# A nanobody against a Methylobacter methyl-accepting transducer domain

The starting design was a nanobody lying against the helices of a methyl-accepting transducer domain-containing protein from Methylobacter.

Target: MNELKAIAAINEEIKSIVYAAENISLTATNAMLVARQAGINAVGFSVVARELRMFSEKMAAAMQELAKLIYRQVVVTASKRHRARSVVLLARTGACGELAQARIAPAYVRSQADVDEMERLIAGMLRELQITMRRTAKQCATGLVIARSAGIEAAHGGAMTPVLRQIAQGVEDVVGNIAERVRKLESRLTEAGL

Starting nanobody: QVQLQESGGGLVQAGGSLRLSCAASGNISGIVLSGWYRQAPGKEREFVASIDSDGSTEYADSVKGRFTISRDNAKNTVYLQMNSLKPEDTAVYYCAVVRIDRGRGIMANMYWGQGTQVTVSS

The two are predicted to dock like this:
């Protein structure tokens, strides 16, 4: 019950991060269109805008990878739990007598081997999850640098500086929010044993 | 949408003055920048002056000290006072505004008036 709530909360956080990242991409594209309409040479801001679009794509891809890994983890963990219960039931049957033990021995050995394989899979998936989360945190740190660069480049927007500063501030706020949500997601995964 | 209407252009002798007006109507909430551009025959449109929502102004180097931009918020009107006019100030003057929409992302839209002719004779 609480485990289902924890997974649902994690999935909702992932969706929120993807949505915010997509909004950054739209904002960056719009900023370049407005600068061009105003006849402003915004070469430095255009470089930052491209970096923001790349950040958006990397964040969305990282979130999709995390969602996939979490789904696999949940499925394999549930399968292991079910198979481990079968091992317990087979052990109880074997305790009934020597004839029963002989009849169930192949099933017991096979079921225990399945549990051992699932434990190896779970350990490997945890390592993949940790690697993906560390990479995502580094991407957020890079995104914060890019967002602050947008504010710096907005100052070179001439007459459009007030507009570019508002856009840059909005981007910085969204990237900061993504970074905070990624920290929350990392904490939630740790608490859930993921 | 934002509609802009310029007025106040005309013919003036060098050294003279004109005051341009730009009245904004429609969806004017969210305007963060108002300004003036000009385009002389055979030339690209160029920036003249701007005023932001905080009242901060910016001017092209060619007009500093001669032109003054101001705003009357009660009338939703932006003014360009042009003094000490020179023949090289001859152009069609366009009012422009930028409006920010904070729906999906932060989106800026630029709106233009139809232009008003300013001619400065020697």
């Amino acid at each position: 019950m609480n485990e289902l709530k924890a997974i649902a909360a994690i999935n909702e956080e992932i969706k929120s991060i993807v949505y915010a990242a997509e909004n950054i991409s739209l904002t960056a594209t719009n900023a370049m269109l407005v600068a061009r309409q105003a006849g402003i040479n915004a070469v430095g801001f255009s470089v930052v805008a491209r970096e923001l679009r790349m950040f958006s794509e990397k964040m969305a891809a990282a979130m999709q990878e995390l969602a996939k890994l979490i789904y696999r983890q949940v499925v394999v963990t549930a399968s292991k739990r079910h198979r481990a219960r079968s091992v317990v039931l087979l052990a109880r049957t074997g305790a009934c007598g020597e004839l029963a033990q002989a009849r169930i021995a192949p099933a017991y050995v096979r079921s225990q081997a399945d549990v051992d394989e699932m434990e190896r899979l779970i350990a490997g998936m945890l390592r993949e999850l940790q690697i993906t989360m560390r990479r995502t945190a580094k991407q957020c740190a890079t995104g914060l640098v890019i967002a602050r660069s947008a504010g710096i480049e907005a100052a070179h927007g001439g007459a459009m500086t007030p507009v570019l500063r508002q856009i840059a501030q909005g981007v910085e706020d969204v990237v900061g929010n993504i970074a905070e949500r990624v920290r929350k997601l990392e904490s939630r995964l740790t608490e859930a044993g993921l | 949408q934002v509609q802009l209407q310029e007025s106040g252009g005309g013919l003036v002798q060098a050294g003279g003055s004109l005051r341009l007006s730009c009245a904004a109507s429609g969806n004017i909430s969210g305007i963060v920048l108002s300004g003036w551009y000009r385009q002389a025959p055979g030339k690209e449109r160029e920036f003249v002056a701007s005023i932001d929502s905080d009242g901060s102004t910016e001017y092209a180097d060619s007009v500093k000290g001669r032109f003054t931009i101001s705003r009357d918020n009660a009338k939703n009107t932006v003014y360009l006072q042009m003094n000490s006019l020179k023949p090289e100030d001859t152009a069609v003057y366009y009012c422009a505004v930028v409006r920010i929409d904070r729906g999906r992302g932060i989106m800026a839209n630029m709106y233009w008036g139809q232009g008003t002719q300013v001619t400065v004779s020697s």

Its CDR3 loop ran along the target from Tyr19 to Ala38 and reached across to Met160 through Gly170. CDR1, CDR2 and framework Phe47 met the target between Ala159 and Gln166. Numbering is sequential along each chain, and substituted residues are always the binder's. All structures and outcomes here were computed, and none was tested experimentally.

## 1. Positions 104 and 108

This variant had isoleucine in place of Arg104 and aspartate in place of Ala108, both in CDR3. Arg104 had formed a salt bridge with target Glu22, hydrogen-bonded to Asn23 and rested against Tyr19 and Leu26. Ala108 had touched target Val34, its backbone bonding to Asn30.

The variant was predicted to lose much of its affinity, and no reliable pose emerged. Either losing the salt bridge or placing a charge beside a valine could have been responsible.

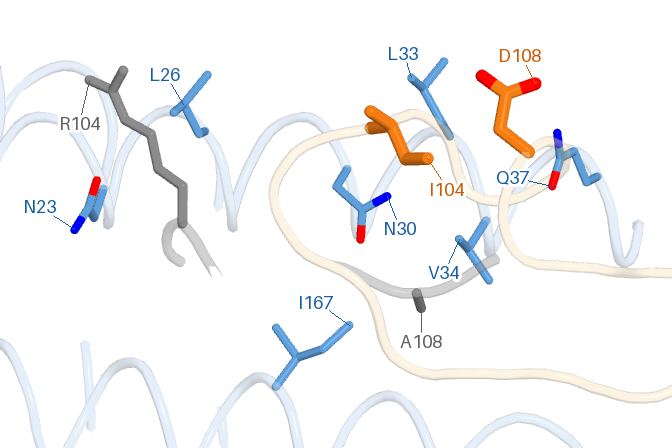
Isoleucine 104 and aspartate 108 (orange; old side chains gray) overlaid on the earlier pose, near target Asn23, Leu26, Asn30 and Val34 (blue). Here and below, any dashes link polar atoms that lie close in one sampled model; the text goes by what most predictions agree on, which may be fewer bonds.

## 2. Positions 102 and 110

Next came asparagine in place of Arg102 and tyrosine in place of Met110, also in CDR3. The arginine had hydrogen-bonded to target Gln166, and the methionine had lain against Gln37 and Ala38.

The pair greatly worsened predicted binding and left the placement uncertain. Asparagine may have been too short to reach, or tyrosine's hydroxyl poorly accommodated.

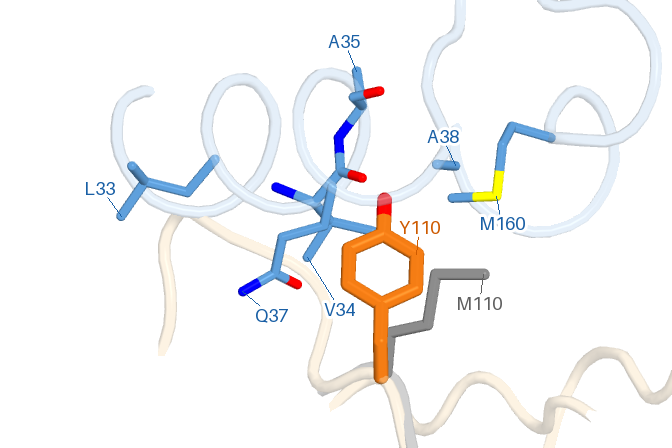
Tyrosine 110 overlaid on the earlier pose, near target Val34, Gln37, Ala38 and Met160.

## 3. Position 110

Phenylalanine in place of Met110 changed only the residue beside target Gln37 and Ala38.

Predicted affinity improved, and this became the best design so far. The ring kept those neighbors and added target Val34 and Met160, probably filling a largely nonpolar space between helices more fully. Elsewhere, binder Glu58 reached target Ala159 and binder Val32 reached Val163, while binder Val98 left Met160.

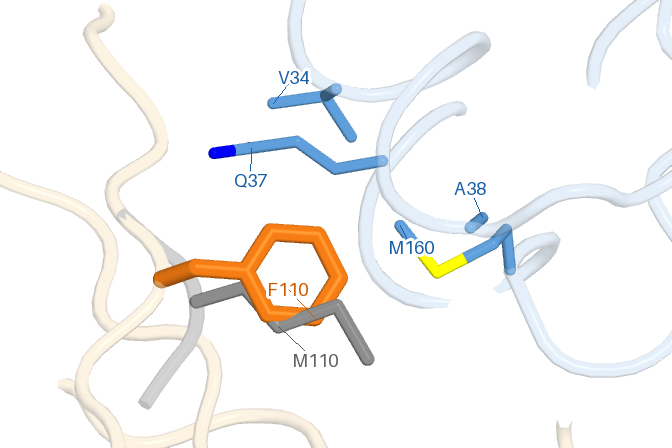
Phenylalanine 110 with target Val34, Gln37, Ala38 and Met160.

## 4. Position 105

Proline in place of Gly105 altered a CDR3 residue that only grazed target Asn23 and Thr27.

The modelled hold loosened sharply, with no dependable pose. Glycine permits backbone angles that proline forbids, so the loop may have lost a shape it needed.

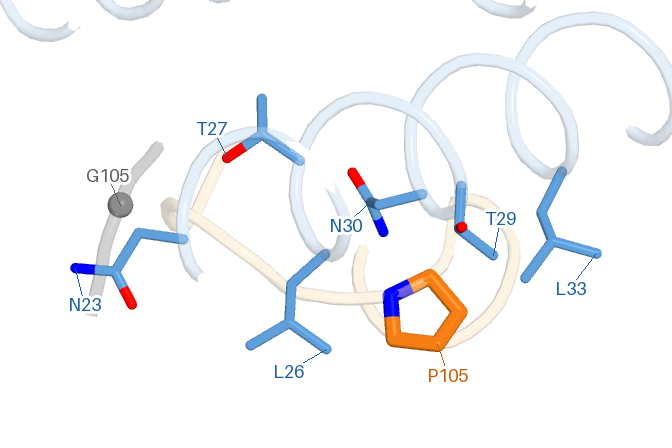
Proline 105 overlaid on the earlier pose, near target Asn23, Leu26 and Thr27.

## 5. Positions 58 and 107

Here isoleucine stood in place of Glu58 in CDR2, and leucine in place of Met107 in CDR3. The glutamate had touched target Ala159, and the methionine Leu26 and Asn30.

The combination seemed highly unfavorable to predicted binding. Without a trustworthy pose, contacts offered no explanation.

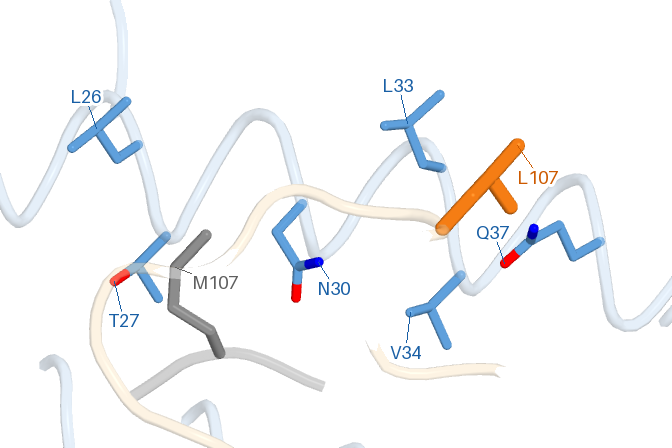
Leucine 107 overlaid on the earlier pose, near target Leu26 and Asn30.

## 6. Positions 104 and 110

Glutamate in place of Arg104, the partner of target Glu22, accompanied histidine in place of Phe110, which had lain among target Val34, Gln37, Ala38 and Met160.

The computed result was a large loss against the best design so far, with no settled pose. Glutamate might repel Glu22, and histidine's more polar ring might suit its surroundings poorly.

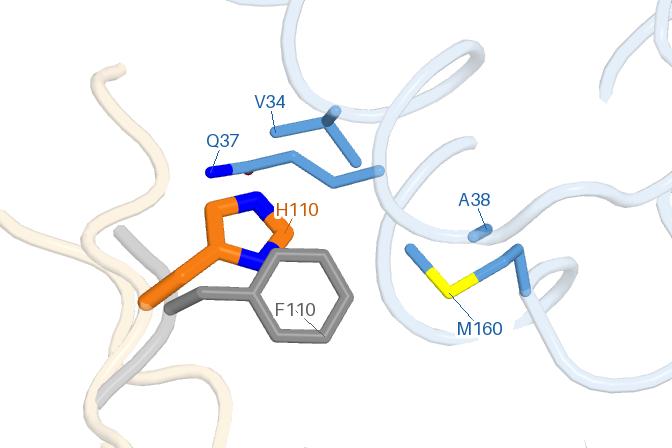
Histidine 110 overlaid on the earlier pose, near target Val34, Gln37, Ala38 and Met160.

## 7. Positions 50 and 104

This variant carried tryptophan in place of Ser50, a CDR2 residue brushing target Ala159, and glutamine in place of Arg104, which had bonded to target Glu22 and Asn23.

It was expected to bind far more weakly. Tryptophan pressed against Ala159, while glutamine still touched target Tyr19 and Leu26 but made neither bond. Those missing bonds plausibly mattered, though tryptophan's bulk may also have hurt.

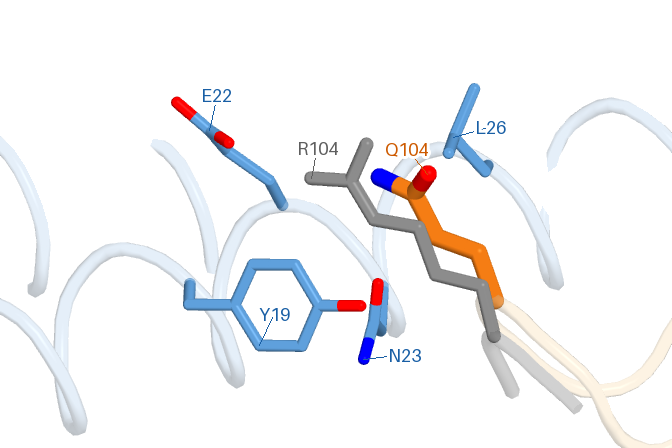
Glutamine 104 with target Tyr19, Glu22, Asn23 and Leu26.

## 8. Positions 106 and 108

Serine in place of Ile106 came with tyrosine in place of Ala108. These CDR3 residues had made backbone hydrogen bonds to target Thr27 and Asn30 respectively, and the isoleucine had nestled against Ile167 and Gly170.

Together they severely worsened predicted binding. Both backbone bonds survived, but serine lost isoleucine's nonpolar contacts, tyrosine lay against Asn30 and Ile167, and the binder shifted. Shrinking one side chain while enlarging the other probably spoiled the fit.

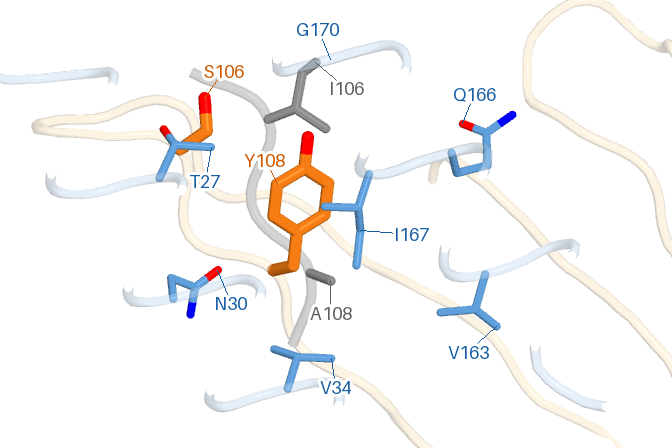
Serine 106 and tyrosine 108 with target Thr27, Asn30, Ile167 and Gly170.

## 9. Positions 52 and 104

Tyrosine in place of Asp52, a CDR2 neighbor of target Pro162, was paired with threonine in place of Arg104, which had bridged to target Glu22.

Predicted affinity was badly compromised, and the pose was uncertain. Short, neutral threonine cannot form that salt bridge, although tyrosine's share in the loss remained unknown.

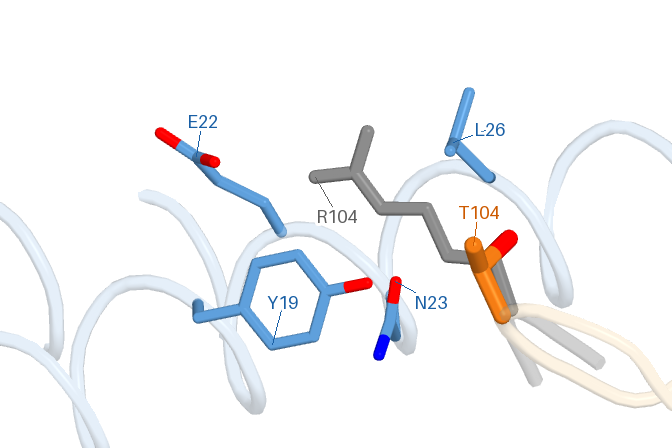
Threonine 104 with target Tyr19, Glu22, Asn23 and Leu26.

## 10. Position 108

Leucine in place of Ala108 enlarged a residue whose backbone bonded to target Asn30.

The predicted grip loosened greatly, and no convincing pose was found. Alongside the aspartate and tyrosine variants, this isolated substitution suggested little room for anything larger than alanine.

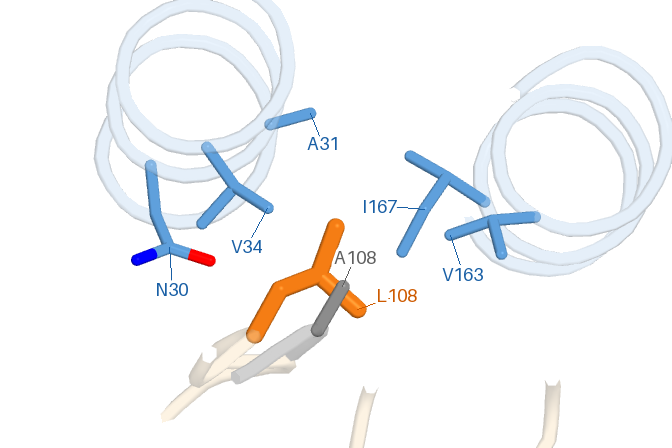
Leucine 108 overlaid on the earlier pose, near target Asn30, Ala31, Val34 and Ile167.

## 11. Position 100

Leucine in place of Ile100 moved the branch point of a CDR3 side chain resting on target Gln166.

This appeared unfavorable to predicted binding. Leucine still met Gln166, but binder Val32 lost touch with target Val163. Isoleucine's shape may have supported neighboring CDR1, though the contacts left the cause unclear.

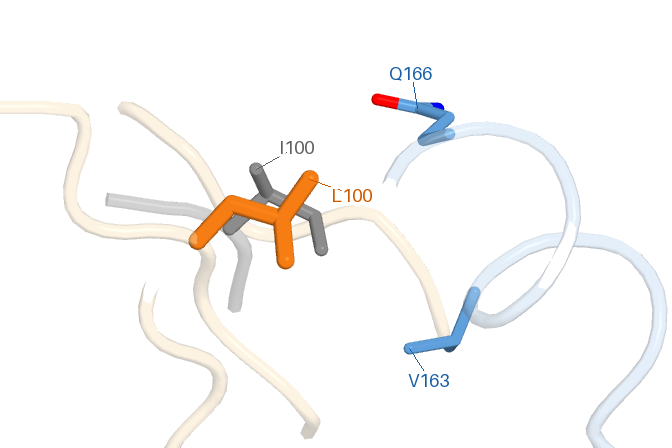
Leucine 100 with target Val163 and Gln166.

## 12. Positions 50 and 98

Arginine in place of Ser50, at the edge of target Ala159, was combined with alanine in place of Val98, a CDR3 residue against target Val163.

Computed binding fell far below the best design so far. Arginine reached Ala159 and Pro162, alanine scarcely met Val163, and binder Leu33 and Glu58 lost target Met160 and Ala159 respectively. A bulky charge and thinner packing may both have suited this nonpolar patch poorly.

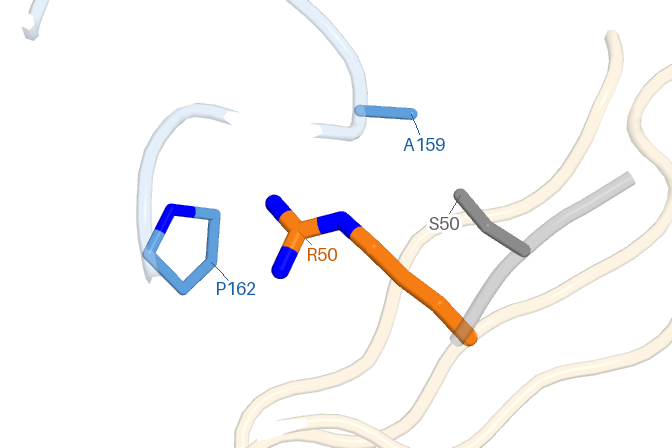
Arginine 50 with target Ala159 and Pro162.

## 13. Positions 107 and 109

Leucine in place of Met107 returned, now with tyrosine in place of Asn109 in CDR3. The methionine had contacted target Leu26 and Asn30, while the asparagine had only skimmed Asn30.

The variant was predicted to gain affinity and became the best design so far. Leucine kept methionine's contacts, tyrosine grazed target Val34, and binder Val32 and Val98 regained target Gln166 and Met160 respectively. The loop may have settled better, but neither substitution could be credited alone. Leucine's acceptance here cast suspicion on isoleucine 58 in variant 5.

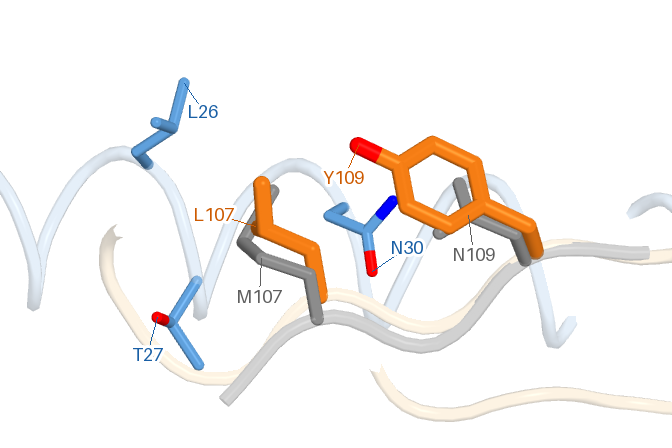
Leucine 107 and tyrosine 109 with target Leu26, Thr27 and Asn30.

## 14. Positions 98 and 104

Threonine in place of Val98 joined glutamine in place of Arg104. The valine had touched target Met160 and Val163, and the arginine had bonded to Glu22 and Asn23.

The pair worsened predicted binding. Threonine kept only Val163 and glutamine only target Tyr19, while binder Phe110 lost target Val34. Added polarity at 98 and the missing salt bridge were both plausible causes.

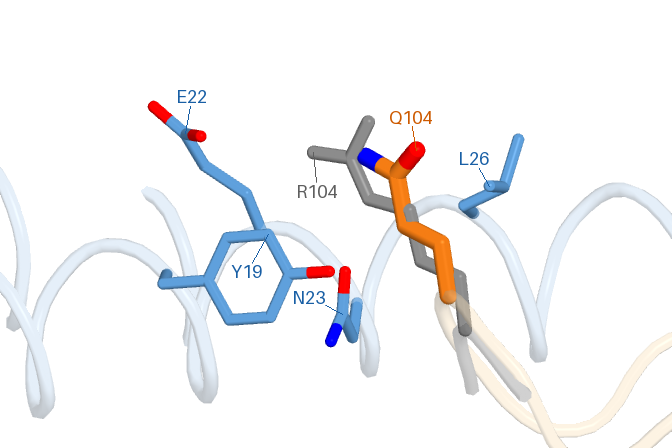
Glutamine 104 with target Tyr19, Glu22, Asn23 and Leu26.

## 15. Position 33

Valine in place of Leu33 shortened a CDR1 side chain lying against target Met160 and Val163.

Predicted affinity was essentially unaltered, and leucine was retained. Valine kept Val163 and traded Met160 for Pro162, which binder Val32 also reached, so the exchanges may have balanced.

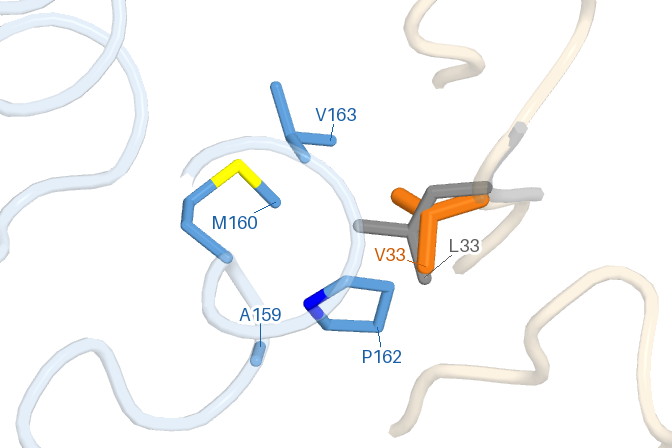
Valine 33 with target Met160, Pro162 and Val163.

## The final design and what the target wants

Variant 13 was the best overall, carrying Leu107, Tyr109 and Phe110. It had a confidently modelled interface and was predicted to bind far better than the start.

Final nanobody: QVQLQESGGGLVQAGGSLRLSCAASGNISGIVLSGWYRQAPGKEREFVASIDSDGSTEYADSVKGRFTISRDNAKNTVYLQMNSLKPEDTAVYYCAVVRIDRGRGILAYFYWGQGTQVTVSS

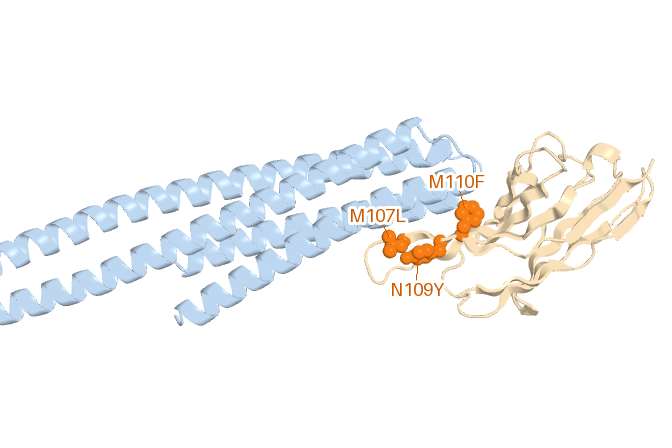
The final complex, with the target pale blue, the binder pale orange and side chains differing from the start as orange spheres.

The predictions favored an interface carried mainly by CDR3: a nonpolar aromatic ring at 110 reaching target Val34 and Met160, glycine at 105, small alanine at 108, and isoleucine over leucine at 100. Leu107 and Tyr109 were favored as a pair.

Evidence from paired substitutions, and therefore less certain, supported long, positive Arg104 opposite target Glu22, Arg102 bonding to Gln166, and nonpolar Ile106 against Ile167. Around target Ala159 to Val163, it supported keeping binder Ser50, Asp52, Glu58 and Val98, while a lone substitution showed that position 33 accepted valine as well as leucine.

The predictions argued against proline at 105 and bulk at 108 and, more tentatively, against large side chains at 50, more polar rings at 110 and losing the positive charge at 104.